Side-chain replacements in a nanobody directed at a CheW-like domain

A lone aspartate stood out among the largely aromatic and aliphatic residues of the site examined here, on a CheW-like domain-containing protein from Desulfocapsaceae. The binder was a nanobody of 118 residues.

Target sequence: MSTLPQTSPEVAMIMANTPPIDGWNIYWLISKRQVEYILTDIAKLPPSAEHPHLERAQYQEEMLPVVSLEKHFGLEESTSVSSYRYIVTKSPTPEGKLVKAILRFSHPIRVRKLNFNSVTAQHTGLRENAAHILGAFTLPDNQLVIIPDIPGILQRS

Starting nanobody: QVQLVESGGGLVRPGGSLRLSCAASGSRGVFLFSGWYRQAPGKQRELVARINHDDDTEYADSVKGRFTISRDNAKNAVYLQMNSLKPEDTAVYYCNALSLADIIKFYWGQGTQVTVSS

Predicted structure:
Amino acid sequence: MSTLPQTSPEVAMIMANTPPIDGWNIYWLISKRQVEYILTDIAKLPPSAEHPHLERAQYQEEMLPVVSLEKHFGLEESTSVSSYRYIVTKSPTPEGKLVKAILRFSHPIRVRKLNFNSVTAQHTGLRENAAHILGAFTLPDNQLVIIPDIPGILQRS
Amino acid sequence: QVQLVESGGGLVRPGGSLRLSCAASGSRGVFLFSGWYRQAPGKQRELVARINHDDDTEYADSVKGRFTISRDNAKNAVYLQMNSLKPEDTAVYYCNALSLADIIKFYWGQGTQVTVSS
């Protein structure tokens, strides 16, 4: 006899810096475990050969690429942002390695517990054909929540 | 680039049935969800039915029990089976889909007319 327990992991929901798209408010979602640190300022450096289209920033003794999810996914970015903040993330690859990157954001982060009844099944099909999205779903009030494949995004930059 | 093409609309008597089809062309898309909206003259466009990648469905209250949305991934198509049609179902029906291919973008078809009258 076996059962698959249902879990409600803590996640960080980040409002995308983009106007609503066809009435949908876009949110990025990552696991709270992916959040290593939050920076209020960074010293940007020019791209490296590894990621020639991404700026870098120093975090501790590492030089990490700085990613705008909006730019990567072709979303219009709002020009009214007065300041950015930055999330140092750590993300597993399919091979099991941890990859670090800095995500740029402009809106407060909400930490929540969410029920992911069917999200994992969607990930398999999406990974093969999607623009580096592990999953996506909707919430009430026209919220479209997107789970980015951060390691995959870095391979394309 | 993706184009959505609706078909299957037409004139039908009350109580009749129609099956609408929406096929994506141009490239194989990855769609998180697809749906049908409708717009009657002088009214705002409203959601009729939506189906996500995981086959979860959502229906407007006015069509529950009469309409069924389904999809065929091999054909990259979504369908709306409309049974027990009423004059109030008369509208232009639009399919819509969210593409997650290279960019995140919503696509809309051009619409197909459904007319229910005696």
């Amino acid at each position: 006899m076996s059962t698959l327990p249902q879990t409600s992991p803590e996640v960080a929901m980040i409002m995308a810096n983009t106007p609503p798209i066809d009435g949908w408010n876009i949110y990025w979602l990552i696991s709270k475990r992916q959040v290593e640190y939050i920076l209020t300022d960074i010293a940007k450096l020019p791209p490296s050969a590894e990621h020639p289209h991404l700026e870098r920033a120093q975090y501790q003794e590492e030089m990490l690429p700085v990613v705008s999810l909006e730019k990567h996914f072709g979303l219009e970015e709002s020009t009214s942002v007065s300041s950015y903040r930055y999330i140092v993330t750590k993300s597993p690859t399919p091979e099991g390695k941890l990859v670090k990157a800095i995500l740029r954001f402009s809106h407060p982060i909400r930490v929540r517990k969410l029920n992911f009844n069917s999200v994992t099944a969607q990930h398999t099909g999406l990974r093969e054909n999607a623009a580096h999205i592990l999953g996506a779903f909707t919430l009430p009030d026209n919220q479209l929540v997107i789970i980015p494949d951060i390691p995959g995004i870095l391979q394309r930059s | 680039q993706v184009q959505l093409v609706e078909s299957g609309g037409g004139l039908v008597r009350p109580g009749g049935s129609l099956r609408l089809s929406c096929a994506a062309s141009g490239s194989r898309g990855v769609f998180l969800f697809s749906g049908w909206y409708r717009q009657a003259p002088g009214k705002q466009r409203e959601l009729v039915a939506r189906i996500n990648h995981d086959d979860d469905t959502e229906y407007a209250d006015s069509v529950k029990g009469r309409f069924t949305i389904s999809r065929d991934n091999a054909k990259n198509a979504v369908y709306l089976q409309m049974n027990s049609l009423k004059p109030e179902d008369t509208a232009v029906y639009y399919c819509n889909a969210l593409s997650l291919a290279d960019i995140i973008k919503f696509y809309w078809g051009q619409g197909t007319q459904v007319t229910v009258s005696s």

All structures and statements about binding came from computation, not from experiment. Residues were numbered sequentially along each chain, without an antibody numbering scheme. Each candidate carried replacements in the template, the best binder to that point. The first template was the starting nanobody, which had no reliable modelled pose.

(1) After Ile104 in CDR3 was changed to Leu, the binder was predicted to hold the target more loosely than the template did. Neither version could be placed with confidence, so the comparison was uncertain and no contact explained it. Ile104 stayed.

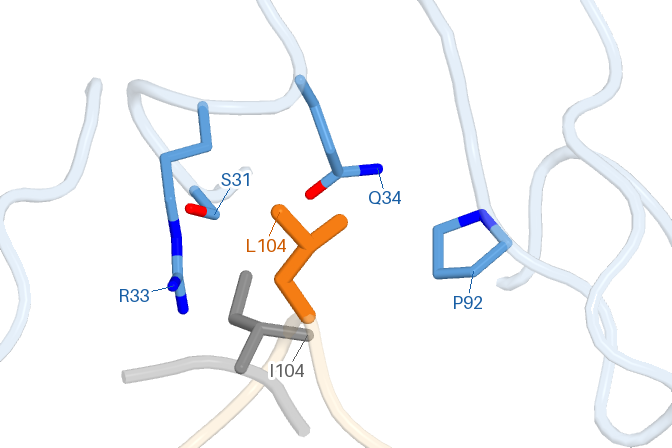
Ile104 to Leu near target Arg33 and Gln34, with the old binder laid onto the new pose (old side chain gray, new orange, target residues blue). Here and below, any dashes link polar atoms that lie close in one sampled model; the text counts only contacts that most of the models share.

(2) Once Phe106 to Leu was introduced in CDR3, the nanobody became a tighter binder in the model. A credible pose emerged, with Leu106 against the target's Asp22. The smaller, more flexible side chain may have fitted more easily beside that loop. This candidate became the template.

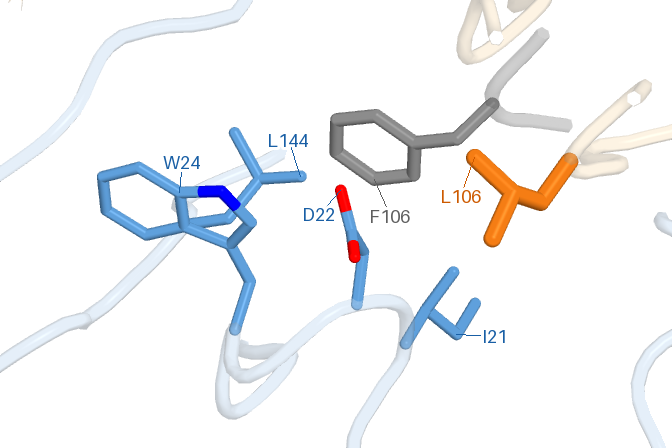
Phe106 to Leu, with target Ile21, Asp22, Trp24 and Leu144.

(3) In this model, Leu98 to Val and Ile103 to Val, both in CDR3, appeared to leave the binder far worse at binding. Leu98 had grazed the target's Ile21 and Leu144, and Ile103 had rested on its Phe73 and Gly74; now no dependable pose remained. Shorter side chains may have weakened this nonpolar contact, and the pair was discarded.

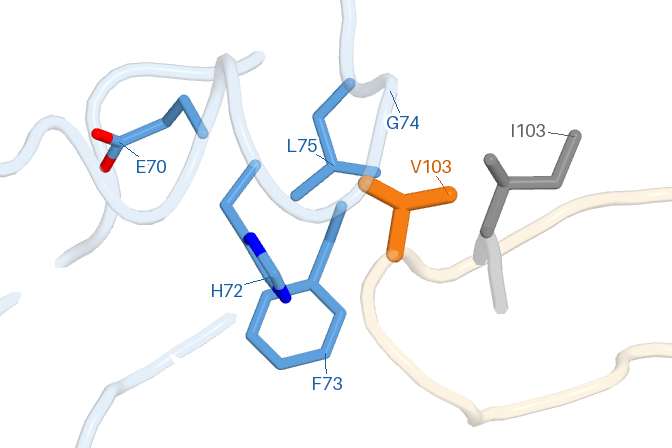
Ile103 to Val, laid onto the earlier pose, near target Phe73 and Gly74.

(4) When Arg28 to Gly and Gly29 to Val were introduced in CDR1, the predicted complex was tighter. Position 28 still only brushed the target's Asn129, and position 29 lost its faint contact there. Elsewhere, binder Arg50 exchanged a salt bridge with target Asp22 for a hydrogen bond to Asn142, and binder Ile103 eased off target Phe73. These contacts did not explain the gain. Both replacements were carried forward.

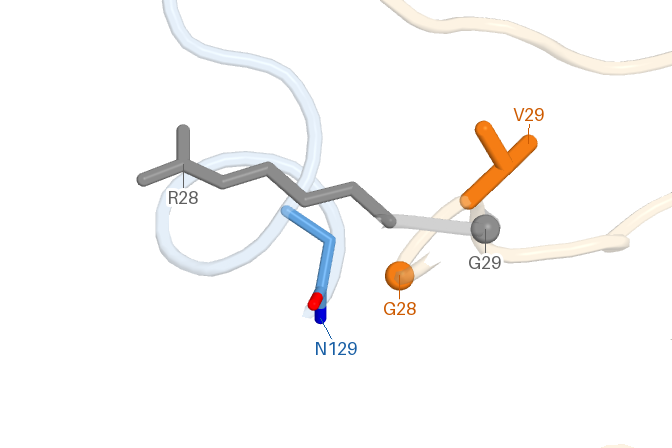
Arg28 to Gly and Gly29 to Val, with target Asn129.

(5) After Asp102 in CDR3 was changed to Pro, the binder was expected to grip more loosely than the template. The aspartate had skimmed the target's His72, Phe73 and His132; proline skimmed only Phe73. Binder Arg50 regained its salt bridge, but Leu32, Phe33 and Tyr37 lost packing on target Leu126, Leu144 and Asp22, respectively. The rigid proline perhaps reshaped the loop and disturbed the wider fit. Asp102 was retained.

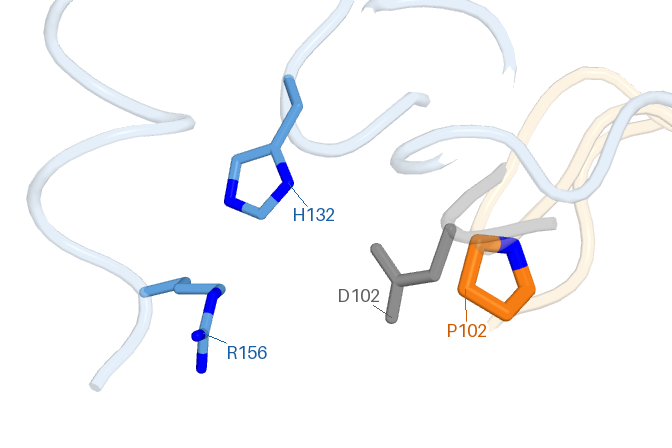
Asp102 to Pro, with target His132 and Arg156.

(6) Once Leu100 to Arg and Ile104 to Pro were introduced in CDR3, the nanobody became a far weaker predicted binder, without a trustworthy pose. Leu100 had lain on the target's Leu126. Ile104 had packed against its Trp28, Phe73, Leu75 and Ile133, with a backbone-to-backbone hydrogen bond to Phe73. A charge on nonpolar surface or a proline in hydrogen-bonded backbone could each have been responsible. Neither was kept.

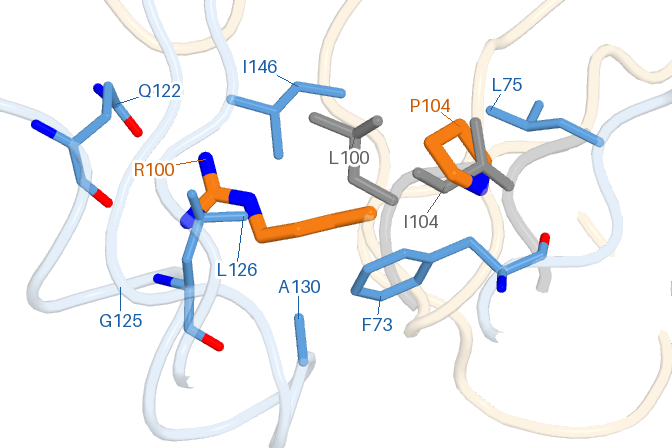
Leu100 to Arg and Ile104 to Pro, laid onto the earlier pose, with target Phe73, Leu75 and Leu126.

(7) In this model, Ile103 to Arg appeared to leave the binder worse at binding. Isoleucine had only lightly met the target's His72, Phe73 and Gly74, whereas arginine packed on Phe73 and hydrogen-bonded to the Gly74 backbone. However, binder Arg50 lost its packing on target Trp24 and its bond to Asn142, which may have outweighed the local gain. The template stood.

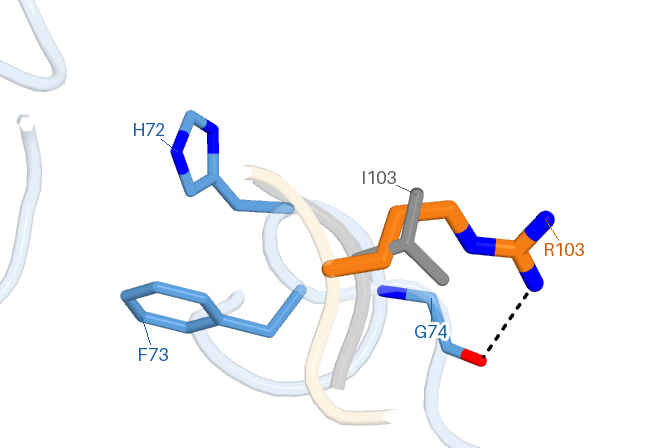
Ile103 to Arg, with target His72, Phe73 and Gly74.

(8) When Leu100 to Tyr and Asp102 to Gln were introduced, the computed complex was much weaker. Tyr100 lay on the target's Ala130 and Ile133 instead of Leu126, while Gln102 remained peripheral. Binder Leu32 also left target Leu126, His53 left Gln122, and Arg50 lost its bond to Asn142. The bulky ring may have nudged neighbouring loops away. The candidate was set aside.

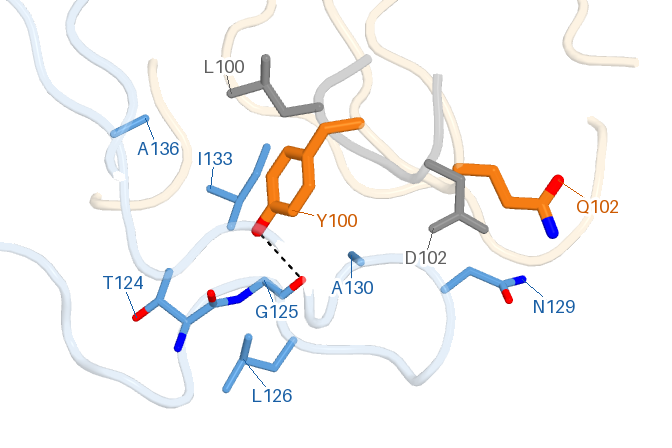
Leu100 to Tyr and Asp102 to Gln, with target Leu126, Asn129, Ala130 and Ile133.

(9) After Leu32 to Phe and Phe33 to Ile in CDR1, the binder was predicted to hold on more tightly than the template. Leu32 had packed only on the target's Leu126; Phe32 also covered Ala136, Phe137 and Leu144. Position 33 kept target Leu144 and traded Thr138 for Trp24. Fuller coverage of these largely nonpolar strands probably outweighed losses elsewhere, including binder Ile104's contact with target Ile133. The pair entered the template together.

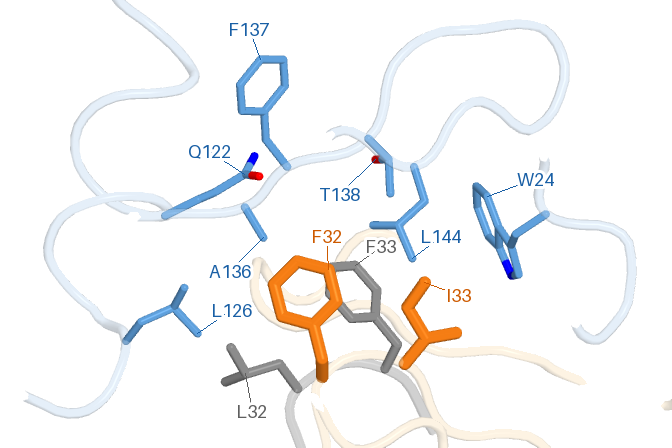
Leu32 to Phe and Phe33 to Ile, with target Trp24, Leu126, Ala136, Phe137 and Leu144.

(10) Once Ile33 to Arg and Ile104 to Phe were introduced, the nanobody became a much weaker binder in the model, and its pose shifted. Arg33 formed a salt bridge with the target's Asp22 but left Leu144. Phe104 reached more hydrophobic residues but lost target Trp28 and the backbone bond to Phe73. Binder Tyr37 and Asn96 lost their hydrogen bonds to Asp22, suggesting that the new contacts came at the expense of better ones. Both replacements were dropped.

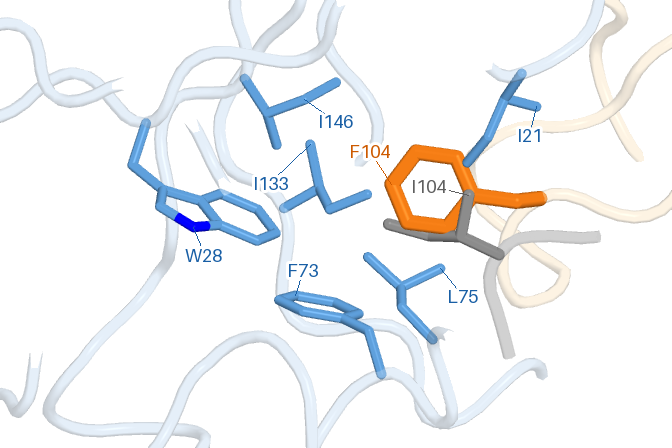
Ile104 to Phe, with target Ile21, Trp28, Phe73, Leu75, Ile133 and Ile146.

(11) In this model, Phe32 to Trp with Asp102 to Tyr appeared to leave the binder worse at binding. Trp32 kept the target's Leu126 and Ala136 but lost Phe137 and Leu144, while Tyr102 settled on Ala130. The larger indole may have fitted the strand surface less well, although its effect was not isolated. The template was unchanged.

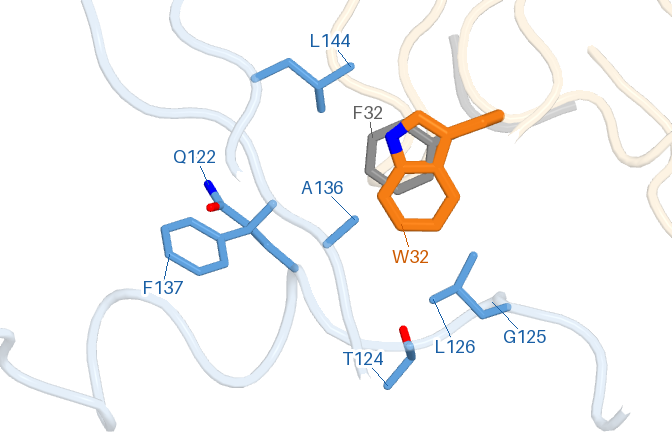
Phe32 to Trp, with target Leu126, Ala136, Phe137 and Leu144.

(12) When Phe32 to Pro and Asp102 to Pro were introduced, the modelled complex was weaker. Pro32 made no lasting contact, and Pro102 only grazed the target's Phe73. New packing by binder His53, Ile103 and Ile104 apparently did not make up for the missing ring, though Pro102 had also been unfavorable alone. Neither proline was adopted.

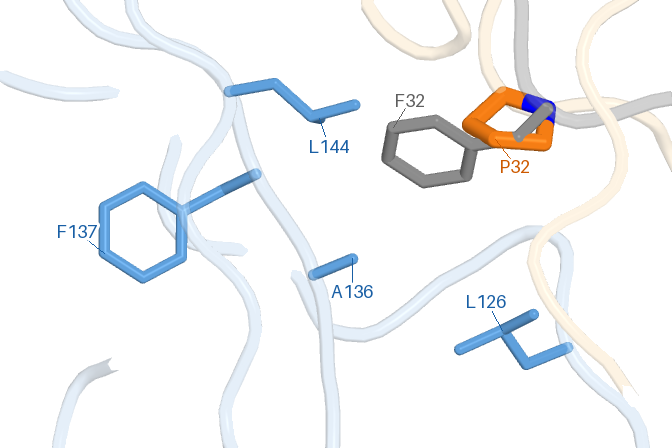
Phe32 to Pro, with target Leu126, Ala136, Phe137 and Leu144.

(13) After Asp102 to Thr and Ile103 to Arg, the binder was predicted to hold on about as tightly as the template. Thr102 stayed in glancing contact, and Arg103 packed on the target's Gly74, which isoleucine had only brushed. Binder Arg50 kept its contacts this time, consistent with the cost of Arg103 depending on its surroundings. The template was retained.

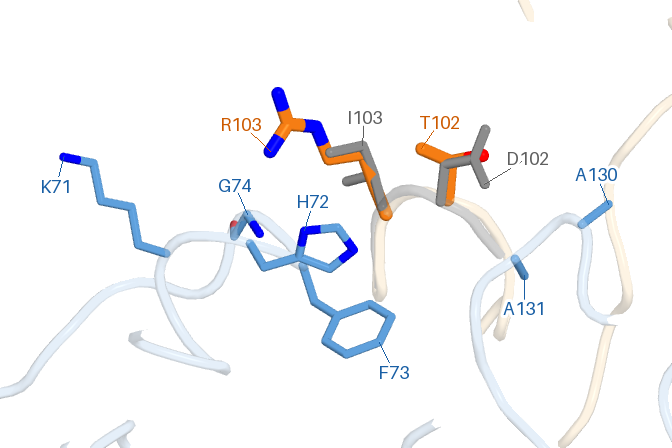
Asp102 to Thr and Ile103 to Arg, with target His72, Phe73, Gly74 and Ala130.

(14) Once Ile103 to Val and Leu106 to Asn were introduced, the nanobody became a weaker predicted binder. Val103 remained marginal, and Asn106 met the target's Ile21 and Asp22 as leucine had, but binder Asn96 lost its hydrogen bond to Asp22. A polar amide may have suited Ile21 poorly and unsettled that bond. The pair was not kept.

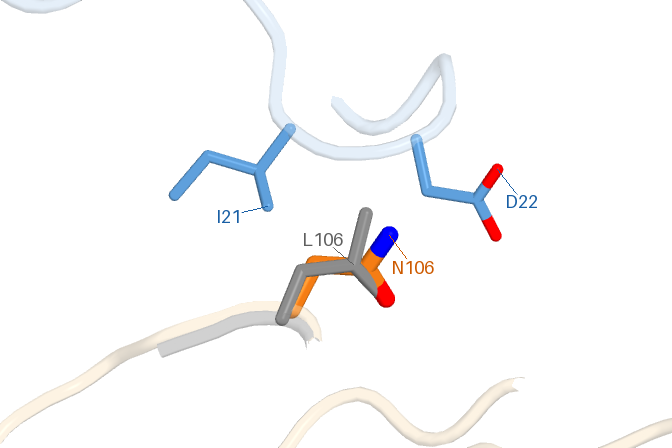
Leu106 to Asn, with target Ile21 and Asp22.

(15) In this model, Arg50 to Ile in CDR2 with Leu100 to Met appeared to leave the binder far worse at binding. Arg50 had formed a salt bridge with the target's Asp22, hydrogen-bonded to its backbone and packed on Trp24; Ile50 held no stable contact. The pose moved, taking position 100 from the edge of target Ile133, Ala136 and Ile146 to Pro9 and Phe116. Loss of the charged anchor was a plausible cause, and the template stood.

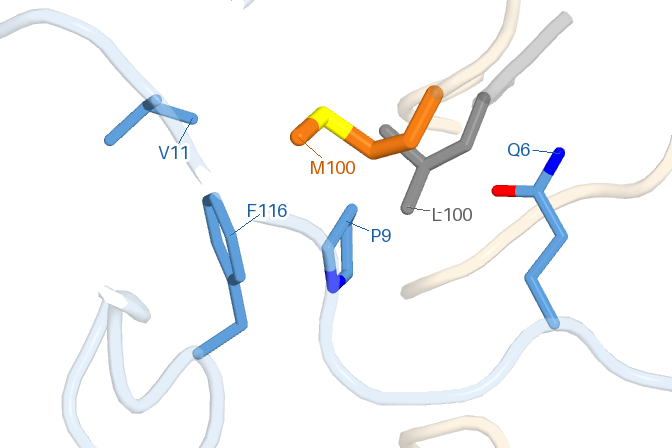
Leu100 to Met, with the old binder laid onto the new pose, near target Pro9 and Phe116.

(16) When Asn52 to Leu was introduced in CDR2, the predicted complex was essentially no different. A hydrogen bond to the target's Thr138 gave way to packing on Trp24, apparently an even exchange. Asn52 stayed.

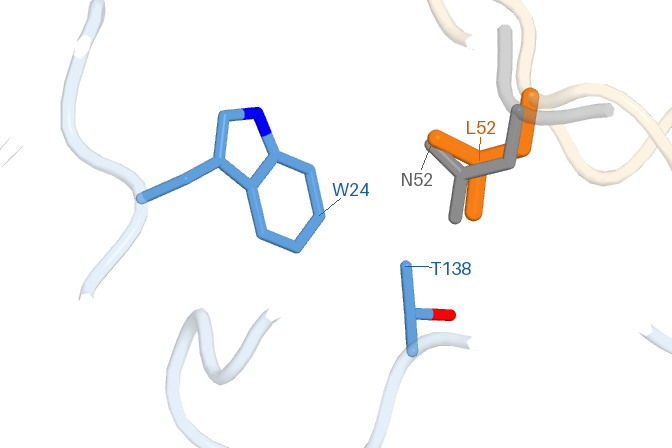
Asn52 to Leu, with target Trp24 and Thr138.

The best design was candidate 9, combining Arg28 to Gly, Gly29 to Val, Leu32 to Phe, Phe33 to Ile and Phe106 to Leu. It was predicted to bind far better than the starting nanobody, through a confidently modelled interface.

Final nanobody: QVQLVESGGGLVRPGGSLRLSCAASGSGVVFFISGWYRQAPGKQRELVARINHDDDTEYADSVKGRFTISRDNAKNAVYLQMNSLKPEDTAVYYCNALSLADIIKLYWGQGTQVTVSS

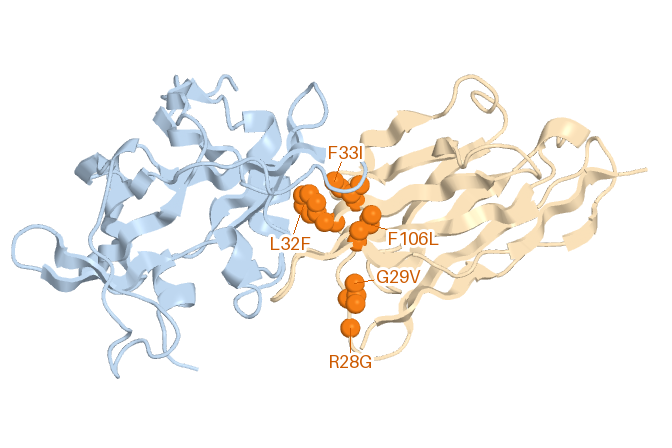
The final complex, with the target pale blue, the binder pale orange and side chains differing from the start as orange spheres.

The predictions favored polar partners for the target's Asp22, supplied by binder Arg50, Tyr37 and Asn96, with Leu106 packed against target Ile21 and Asp22. On the nonpolar surface formed by target Trp24, Leu126, Ala136, Phe137 and Leu144, they favored a phenyl ring at binder position 32 beside a branched aliphatic residue at 33. Binder Ile104 served target Trp28, Phe73 and Leu75 while bonding to the Phe73 backbone, and binder His53 and Asp54 rested on target Gln122. Position 52 accepted either asparagine or leucine. The predictions disfavored proline at 102 and, less certainly because these were mostly paired replacements, removing Arg50, replacing Leu100 or Ile104, shortening Leu98, placing tryptophan or proline at 32, or putting polar side chains at 33 or 106.